User: My target is a DUF3791 domain-containing protein from Bacillota, possibly just one domain of it, and my binder is a nanobody.

Target: MSEQEELTFMQTRLIRLASEEWHMPVERVVELFRKADVFDYIETGYGIFHCEGDEAVLEDIAEFLERKGISVNA

Starting nanobody: DVQLQASGGGSVQAGGSLRLSCVASQNISEFRLMGWYRQVPGSQRERVALIGRRSTDYAGSVEGRFTISRDNAKNSIYLQMNNLKPEDSAVYYCRAISGRSYWGQGTQVTVSS

Backbone model:
């Protein structure tokens, strides 16, 4: 499995988890991640994030969004 | 707004060591990703090392020789560079990521044969 495929799978898992945790339709999560540069954030930190577990990474993403003025309250 | 001040660059001979420091103007305990990048003229900045809450990540070319660390009490991250090689010569930049990227000014590292 290529590194690009591994990144894509991680991003997909995080979208699904975010949809569940934030009670947000998947298409809204995707739009939010795109507009707020979350996909780039995940890629930048991949070497760290793939070792930390998806729930911990999602908490980091929520804080990243909070710093942009976007609240996703669980 | 976050300001980052990098220092510790200089000239050394191959095999030598340097320690880079990056001091943040705000509490770094709230940054999930911080790290060091380097740039040779005419090239893009390349990742050298990242530090998260509990883990680190290194470029293959520096693994085993460089160590990134964090000191929350001093609002600082460091890059200990051992066994330096001429190909390590570059301008080194620190980066902090929290909603957006913040970059320090560069500090020049020059390693002579």
């Amino acid at each position: 499995m290529s590194e690009q495929e591994e990144l894509t799978f991680m991003q997909t898992r995080l979208i699904r988890l975010a949809s569940e945790e934030w009670h947000m339709p998947v298409e809204r999560v995707v739009e939010l991640f795109r507009k707020a540069d979350v996909f780039d954030y995940i890629e930048t930190g991949y070497g760290i994030f793939h070792c930390e577990g998806d729930e911990a990474v999602l908490e980091d993403i929520a804080e990243f969004l909070e710093r942009k003025g976007i609240s996703v309250n669980a | 707004d976050v300001q980052l001040q990098a220092s510790g660059g200089g000239s050394v001979q191959a095999g030598g060591s340097l320690r880079l420091s990056c001091v943040a103007s705000q509490n770094i305990s709230e940054f999930r990703l911080m790290g060091w990048y380097r740039q040779v003229p005419g090239s893009q900045r390349e990742r050298v090392a990242l530090i998260g809450r509990r883990s680190t990540d290194y470029a293959g070319s520096v693994e085993g020789r460089f160590t990134i660390s964090r000191d929350n009490a001093k609002n600082s991250i460091y890059l200990q560079m051992n066994n330096l090689k001429p190909e390590d010569s570059a301008v080194y930049y620190c980066r902090a990521i929290s909603g957006r990227s913040y970059w320090g000014q560069g500090t020049q590292v020059t390693v002579s044969s």

What is the site like?

Expert: It is mostly helical, mixing hydrophobic and charged residues. The structures and binding effects here are all computed estimates that experiments would have to confirm.

In the binder's CDR1, E30 forms a salt bridge with target R67, R32 pairs with target D60 and E63, and L33 rests against target Y41, G45, I48 and F49. In CDR2, L50 meets target I48, D57 meets target G47 and I48, and R53 pairs with target E63. In CDR3, I97 lies against target Y41, and G99 has a backbone hydrogen bond to target K68.

User: How does the T56Y, I97L variant bind compared with this baseline?

Expert: It is predicted to bind more weakly, so both mutations are dropped. In CDR2, Y56 only grazes target G47 and I48. Binder L97 keeps target Y41 and adds T44, while binder S55 gains a hydrogen bond to target E52. These contacts don't explain the decline.

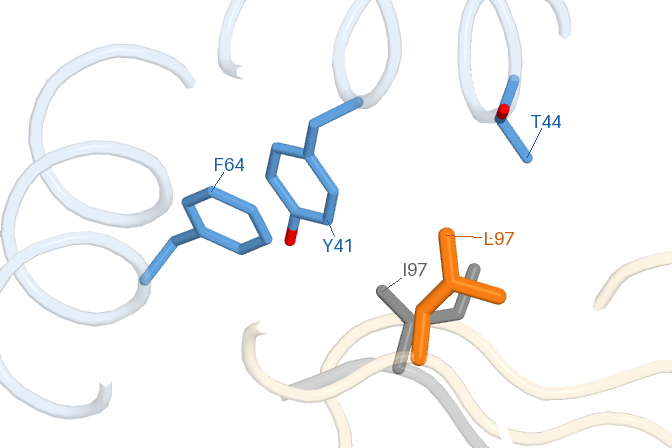
I97L near target Y41, T44 and F64, with the old side chain gray, the new one orange and target residues blue. The close-ups each come from a single predicted structure, whose polar contacts are dashed; some don't hold up in repeat predictions, and the text doesn't count them.

User: What do R32K and R95K do to the strength of the complex?

Expert: They weaken it in the prediction, and the baseline stays. Lysine at binder position 32 keeps the salt bridge to target E63 but loses D60, perhaps because it cannot span the acids as arginine's broad tip does. In CDR3, either residue at 95 just brushes target T44.

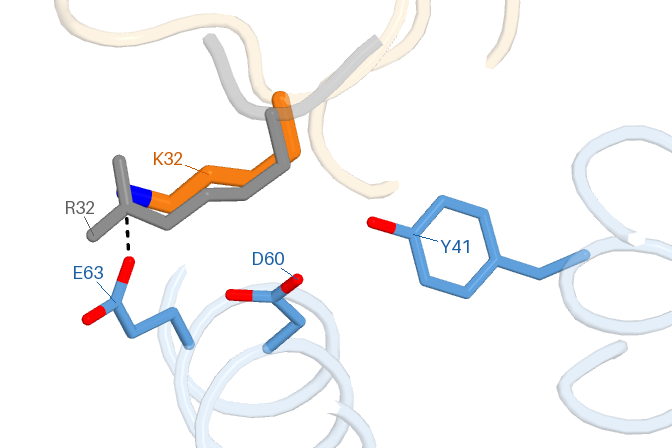
R32K beside target Y41, D60 and E63.

User: Say whether R32L with R54S raises binding.

Expert: It does, by prediction, and this becomes the baseline. Binder L32 trades the salt bridges for packing against target Y41, E63 and F64, suggesting that covering the aromatic rings is worth more than pairing charges. Position 54 in CDR2 has no lasting contact before or after. Binder E30 and S98 gain hydrogen bonds to target R67, while binder L33 leaves target G45.

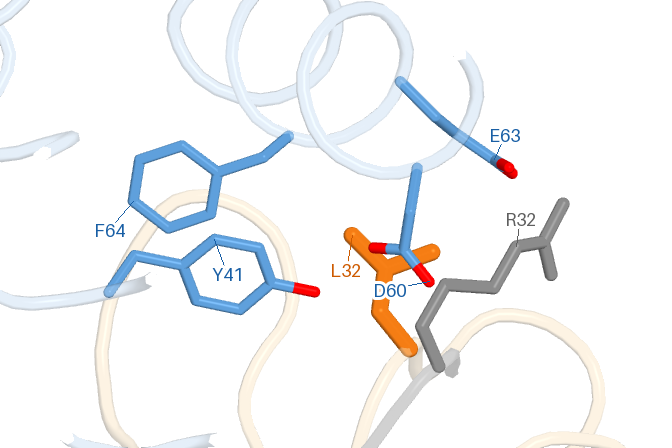
R32L among target Y41, D60, E63 and F64.

User: Is the S55G, S98G variant an upgrade or a downgrade?

Expert: A predicted upgrade, and both mutations carry forward. Binder G55 draws back from target I48, and G98 gives up the hydrogen bond to target R67. However, binder L50 now meets target T44, and S54 hydrogen-bonds to target E52. Glycine's flexibility may let the loops settle better, though either mutation could be responsible.

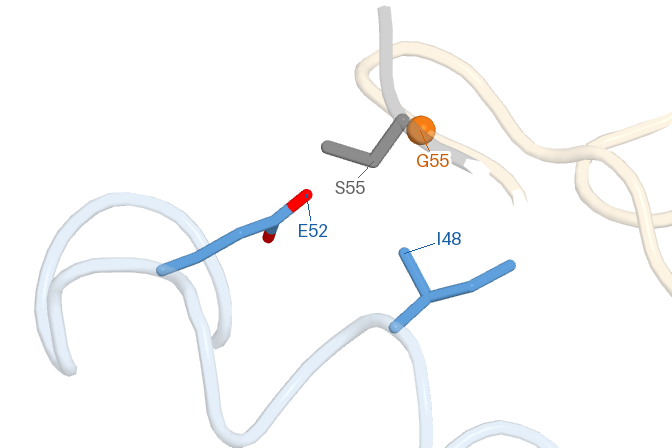
S55G near target I48 and E52.

User: Is the E30I, S54R variant a weaker or stronger partner?

Expert: Apparently neither, as modelled, so the baseline stands. Binder I30 replaces a backbone hydrogen bond to target R67 with packing. R54 exchanges its hydrogen bond to target E52 for salt bridges with target E52 and D60, and binder L33 gains target F49. The cost of pulling charges out of water may offset these gains.

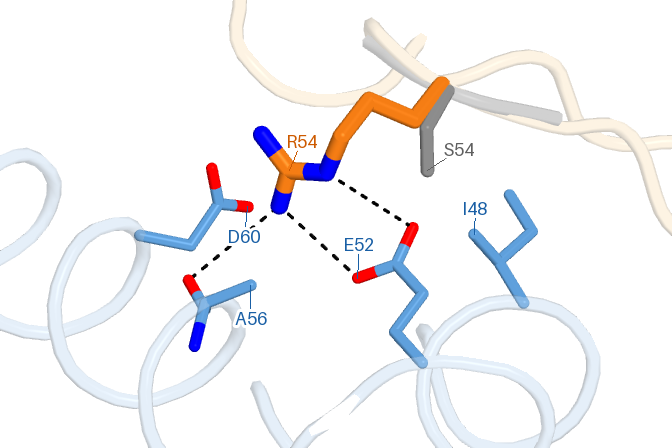
S54R with target I48, E52, A56 and D60.

User: Does E30R with G52P improve binding?

Expert: No, predicted binding is far worse, and neither is kept. The variant cannot be placed reliably on the target, so its contacts are unknown. In the baseline, binder E30 bonds to target R67 and G52 skims target I48. Arginine could repel target R67, or proline could distort CDR2, but both are conjecture.

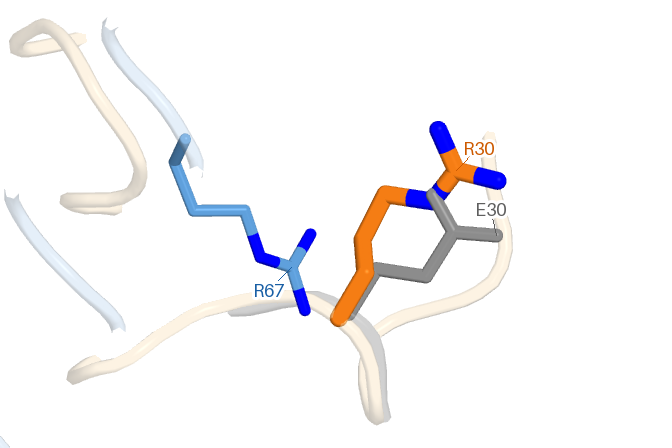
E30R near target R67, with the variant laid onto the baseline's pose.

User: Describe how the E30D, G98R variant binds compared with the baseline.

Expert: It is expected to bind more weakly and is set aside. Binder D30 preserves the backbone hydrogen bond to target R67. Binder R98 presses against that same arginine, which glycine hardly reached, so neighboring positive charges may be the cost.

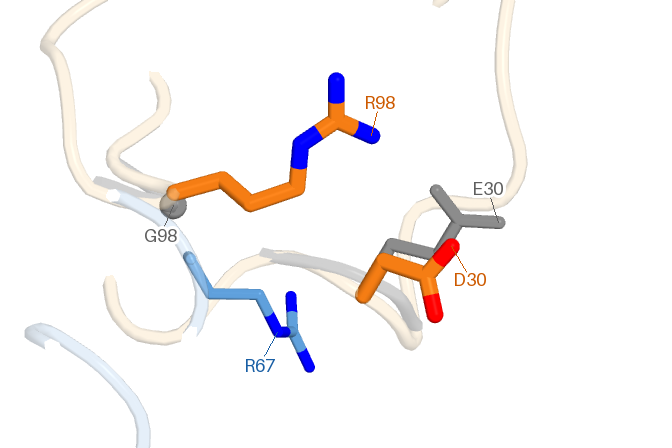
E30D and G98R around target R67.

User: What do G55P and R95W do to the complex?

Expert: They weaken it greatly in the prediction, so the baseline holds. Binder P55 and W95 turn light touches into packing against target I48 and T44, respectively. Meanwhile, binder L50 loses target T44, and S54 loses its bond to target E52. A stiffer loop or the bulky tryptophan may displace CDR2.

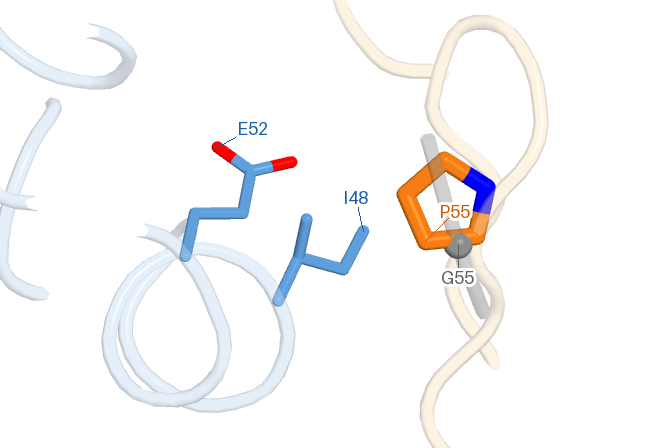
G55P beside target I48 and E52.

User: Say whether L33I with R100N raises binding.

Expert: It does, as computed, making this the new baseline. Binder I33 rests against target Y41 just as leucine did. In CDR3, N100 lightly meets target K68, whereas arginine had no stable contact. Removing a positive charge near that lysine may help, as may isoleucine's shape, but the contacts change too little to tell.

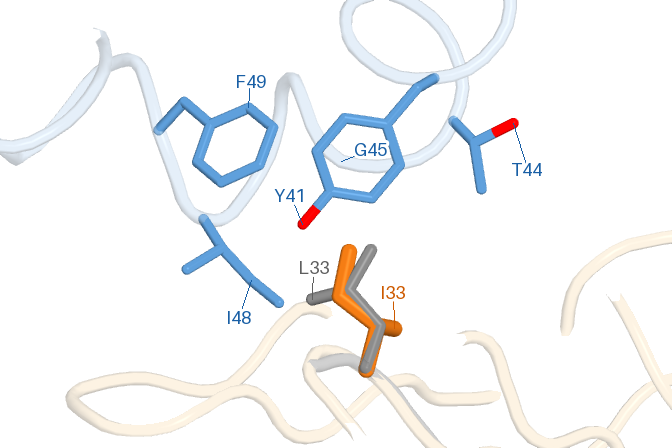
L33I among target Y41, T44, G45, I48 and F49.

User: For binding, is the I33L, D57G variant an upgrade or a downgrade?

Expert: A large predicted downgrade, and it is discarded. Binder position 33 keeps target Y41, but G57 only skims target G47 and I48, where aspartate sat firmly against G47. Binder R47 gains a hydrogen bond to the backbone of target T44. The lost aspartate packing plausibly matters, though the return to leucine may contribute.

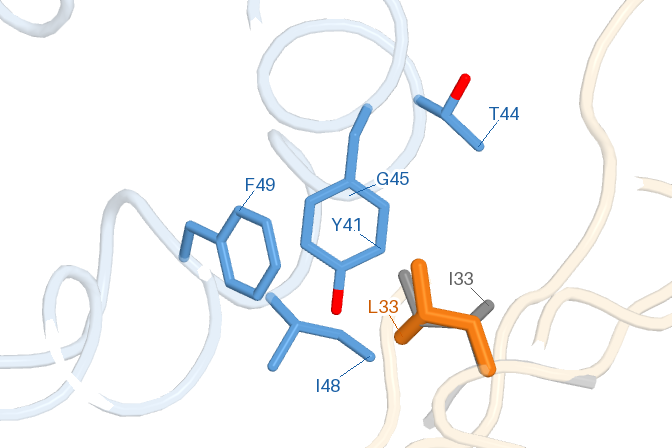
I33L among target Y41, T44, G45, I48 and F49.

User: Is the G55S, N100R variant a weaker or stronger partner?

Expert: Much weaker, the prediction suggests, so neither reversal stays. Binder S55 leans on target I48 again, and R100 loses touch with target K68. Binder L50 shifts from target T44 to I48, I33 gains target F49, and binder L32 and R53 move away from target R67. The nanobody seems to sit differently.

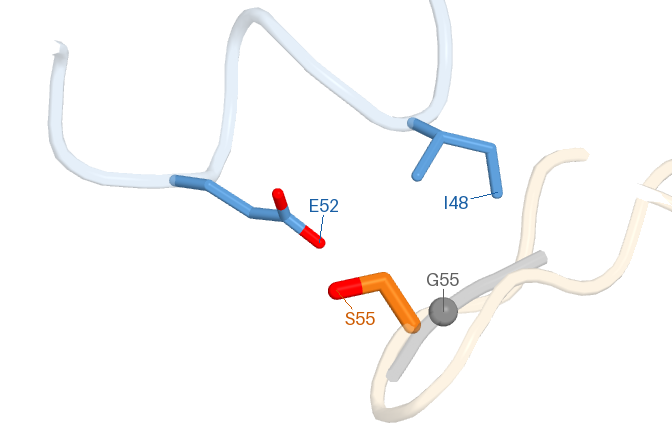
G55S near target I48 and E52.

User: Does G52I with N100Q improve binding?

Expert: No, it makes computed binding far worse, and the baseline remains. Binder I52 nestles against target I48 and F49, while Q100 loses the light touch on target K68. Binder R53 gains a salt bridge to target D60, and D57 reaches target I48. These contacts don't explain so large a drop, but CDR2 may need glycine's backbone freedom at 52.

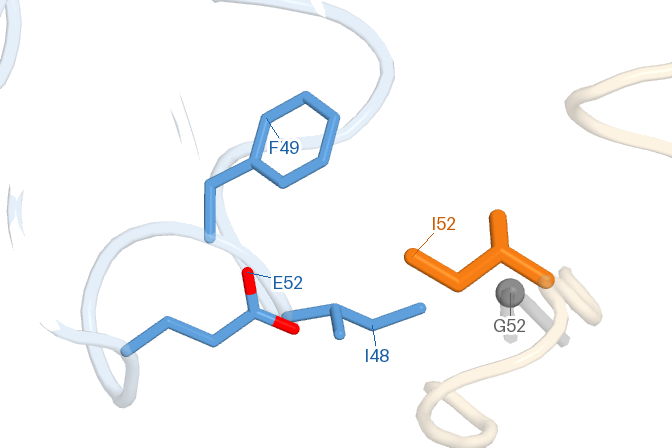
G52I beside target I48, F49 and E52.

User: How does the L32R, I33L variant bind compared with the baseline?

Expert: More weakly, by prediction, so it is not kept. Binder R32 recovers its salt bridges to target D60 and E63 but gives up leucine's packing, including that with target Y41 and F64. Binder I97 also loses target F64. Although binder L33 adds target F49 and E30 pairs with target R67, covering the Y41 and F64 rings again appears more valuable.

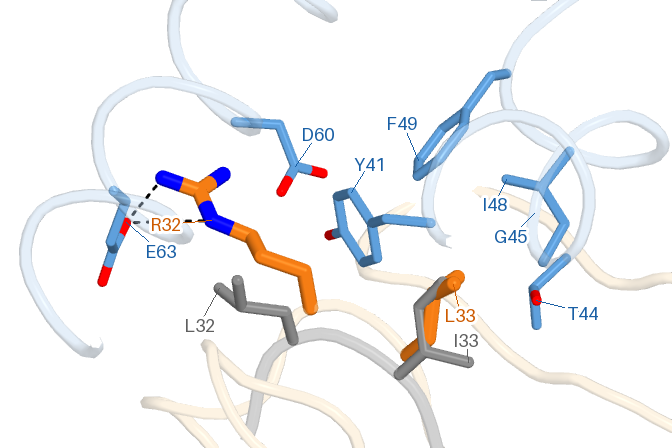
L32R and I33L with target Y41, I48, F49, D60 and E63.

User: What do L50F and T56V do to the strength of the complex?

Expert: They are predicted to weaken it sharply, and both are dropped. Binder F50 still meets target T44, and V56 stays marginal, near target I48. Binder I33 and R47 gain contacts with target T44, and R95 pairs with target D40. The cause is unclear from these contacts, though phenylalanine may be too bulky.

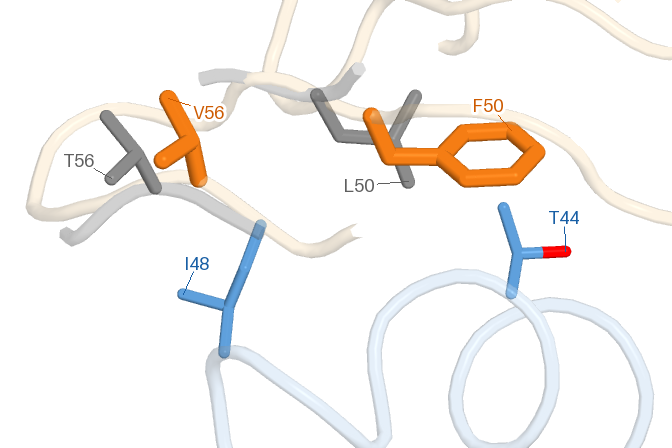
L50F and T56V near target T44 and I48.

User: Say whether E30T with R95F raises binding.

Expert: It doesn't; predicted binding is about flat, and the baseline is unchanged. Binder T30 retains the backbone hydrogen bond to target R67, suggesting that an acid is not essential there. Binder F95 sits more closely against target T44 than arginine did, and I97 joins it, without net benefit.

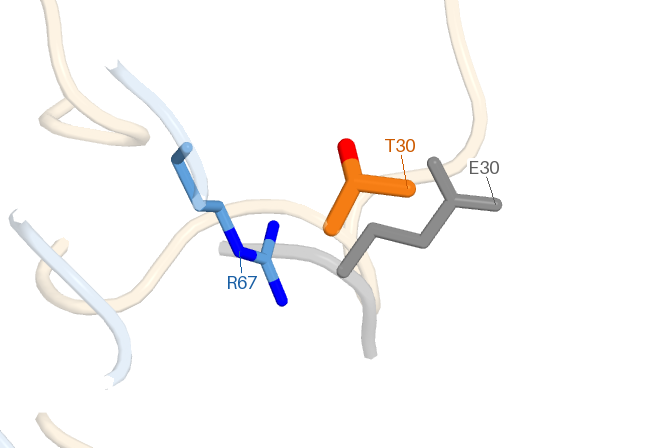
E30T beside target R67.

User: Is the R53G, G55N variant an upgrade or a downgrade?

Expert: A steep downgrade as modelled, so it is left behind. Binder G53 loses the salt bridge to target E63, while also removing a like charge near target R67. Binder N55 lies against target I48 and takes over the bond to target E52 from binder S54. Binder L50 again slides from target T44 to I48, L32 loses target R67, and I33 gains target F49. Either the missing bridge or this shift could be responsible.

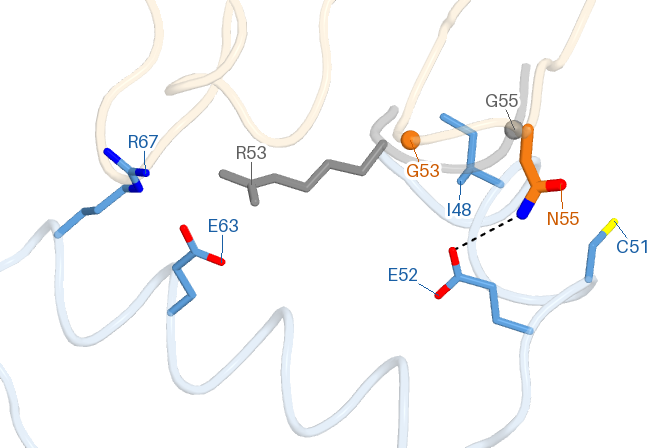
G55N and R53G with target I48, C51, E52, E63 and R67.

User: Which design is best overall, and what does this target want?

Expert: The best carries R32L, L33I, R54S, S55G, S98G and R100N. It is predicted to bind far better than the start, with a confidently modelled interface.

Final nanobody: DVQLQASGGGSVQAGGSLRLSCVASQNISEFLIMGWYRQVPGSQRERVALIGRSGTDYAGSVEGRFTISRDNAKNSIYLQMNNLKPEDSAVYYCRAIGGNSYWGQGTQVTVSS

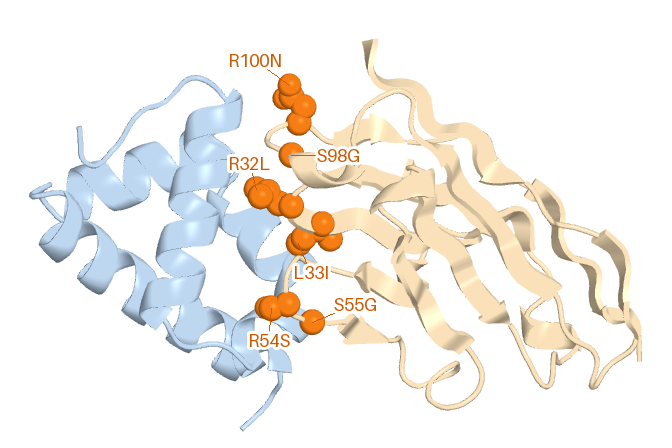
The final complex, with the target pale blue, the binder pale orange and side chains that differ from the start as orange spheres.

The predictions favor aliphatic side chains over the target's aromatic patch: binder L32, I33 and I97 cover target Y41, with L32 and I97 also covering target F64. Around this, they favor binder L50 against target T44, D57 against target G47, R53 paired with target E63, and a polar partner such as S54 for target E52. Binder position 30 seems more tolerant, with isoleucine and threonine both appearing in neutral variants.

They also favor glycine at binder positions 52, 55 and 98, and asparagine at 100. They disfavor positive side chains at 32, 98 and 100, and added bulk at 50, 52 or 55. Every variant that replaces binder G55 presses that position against target I48 and pulls binder L50 off target T44. Because the mutations come in pairs, these individual preferences are inferences, but together they point to covering the aromatic patch while keeping CDR2 compact and flexible.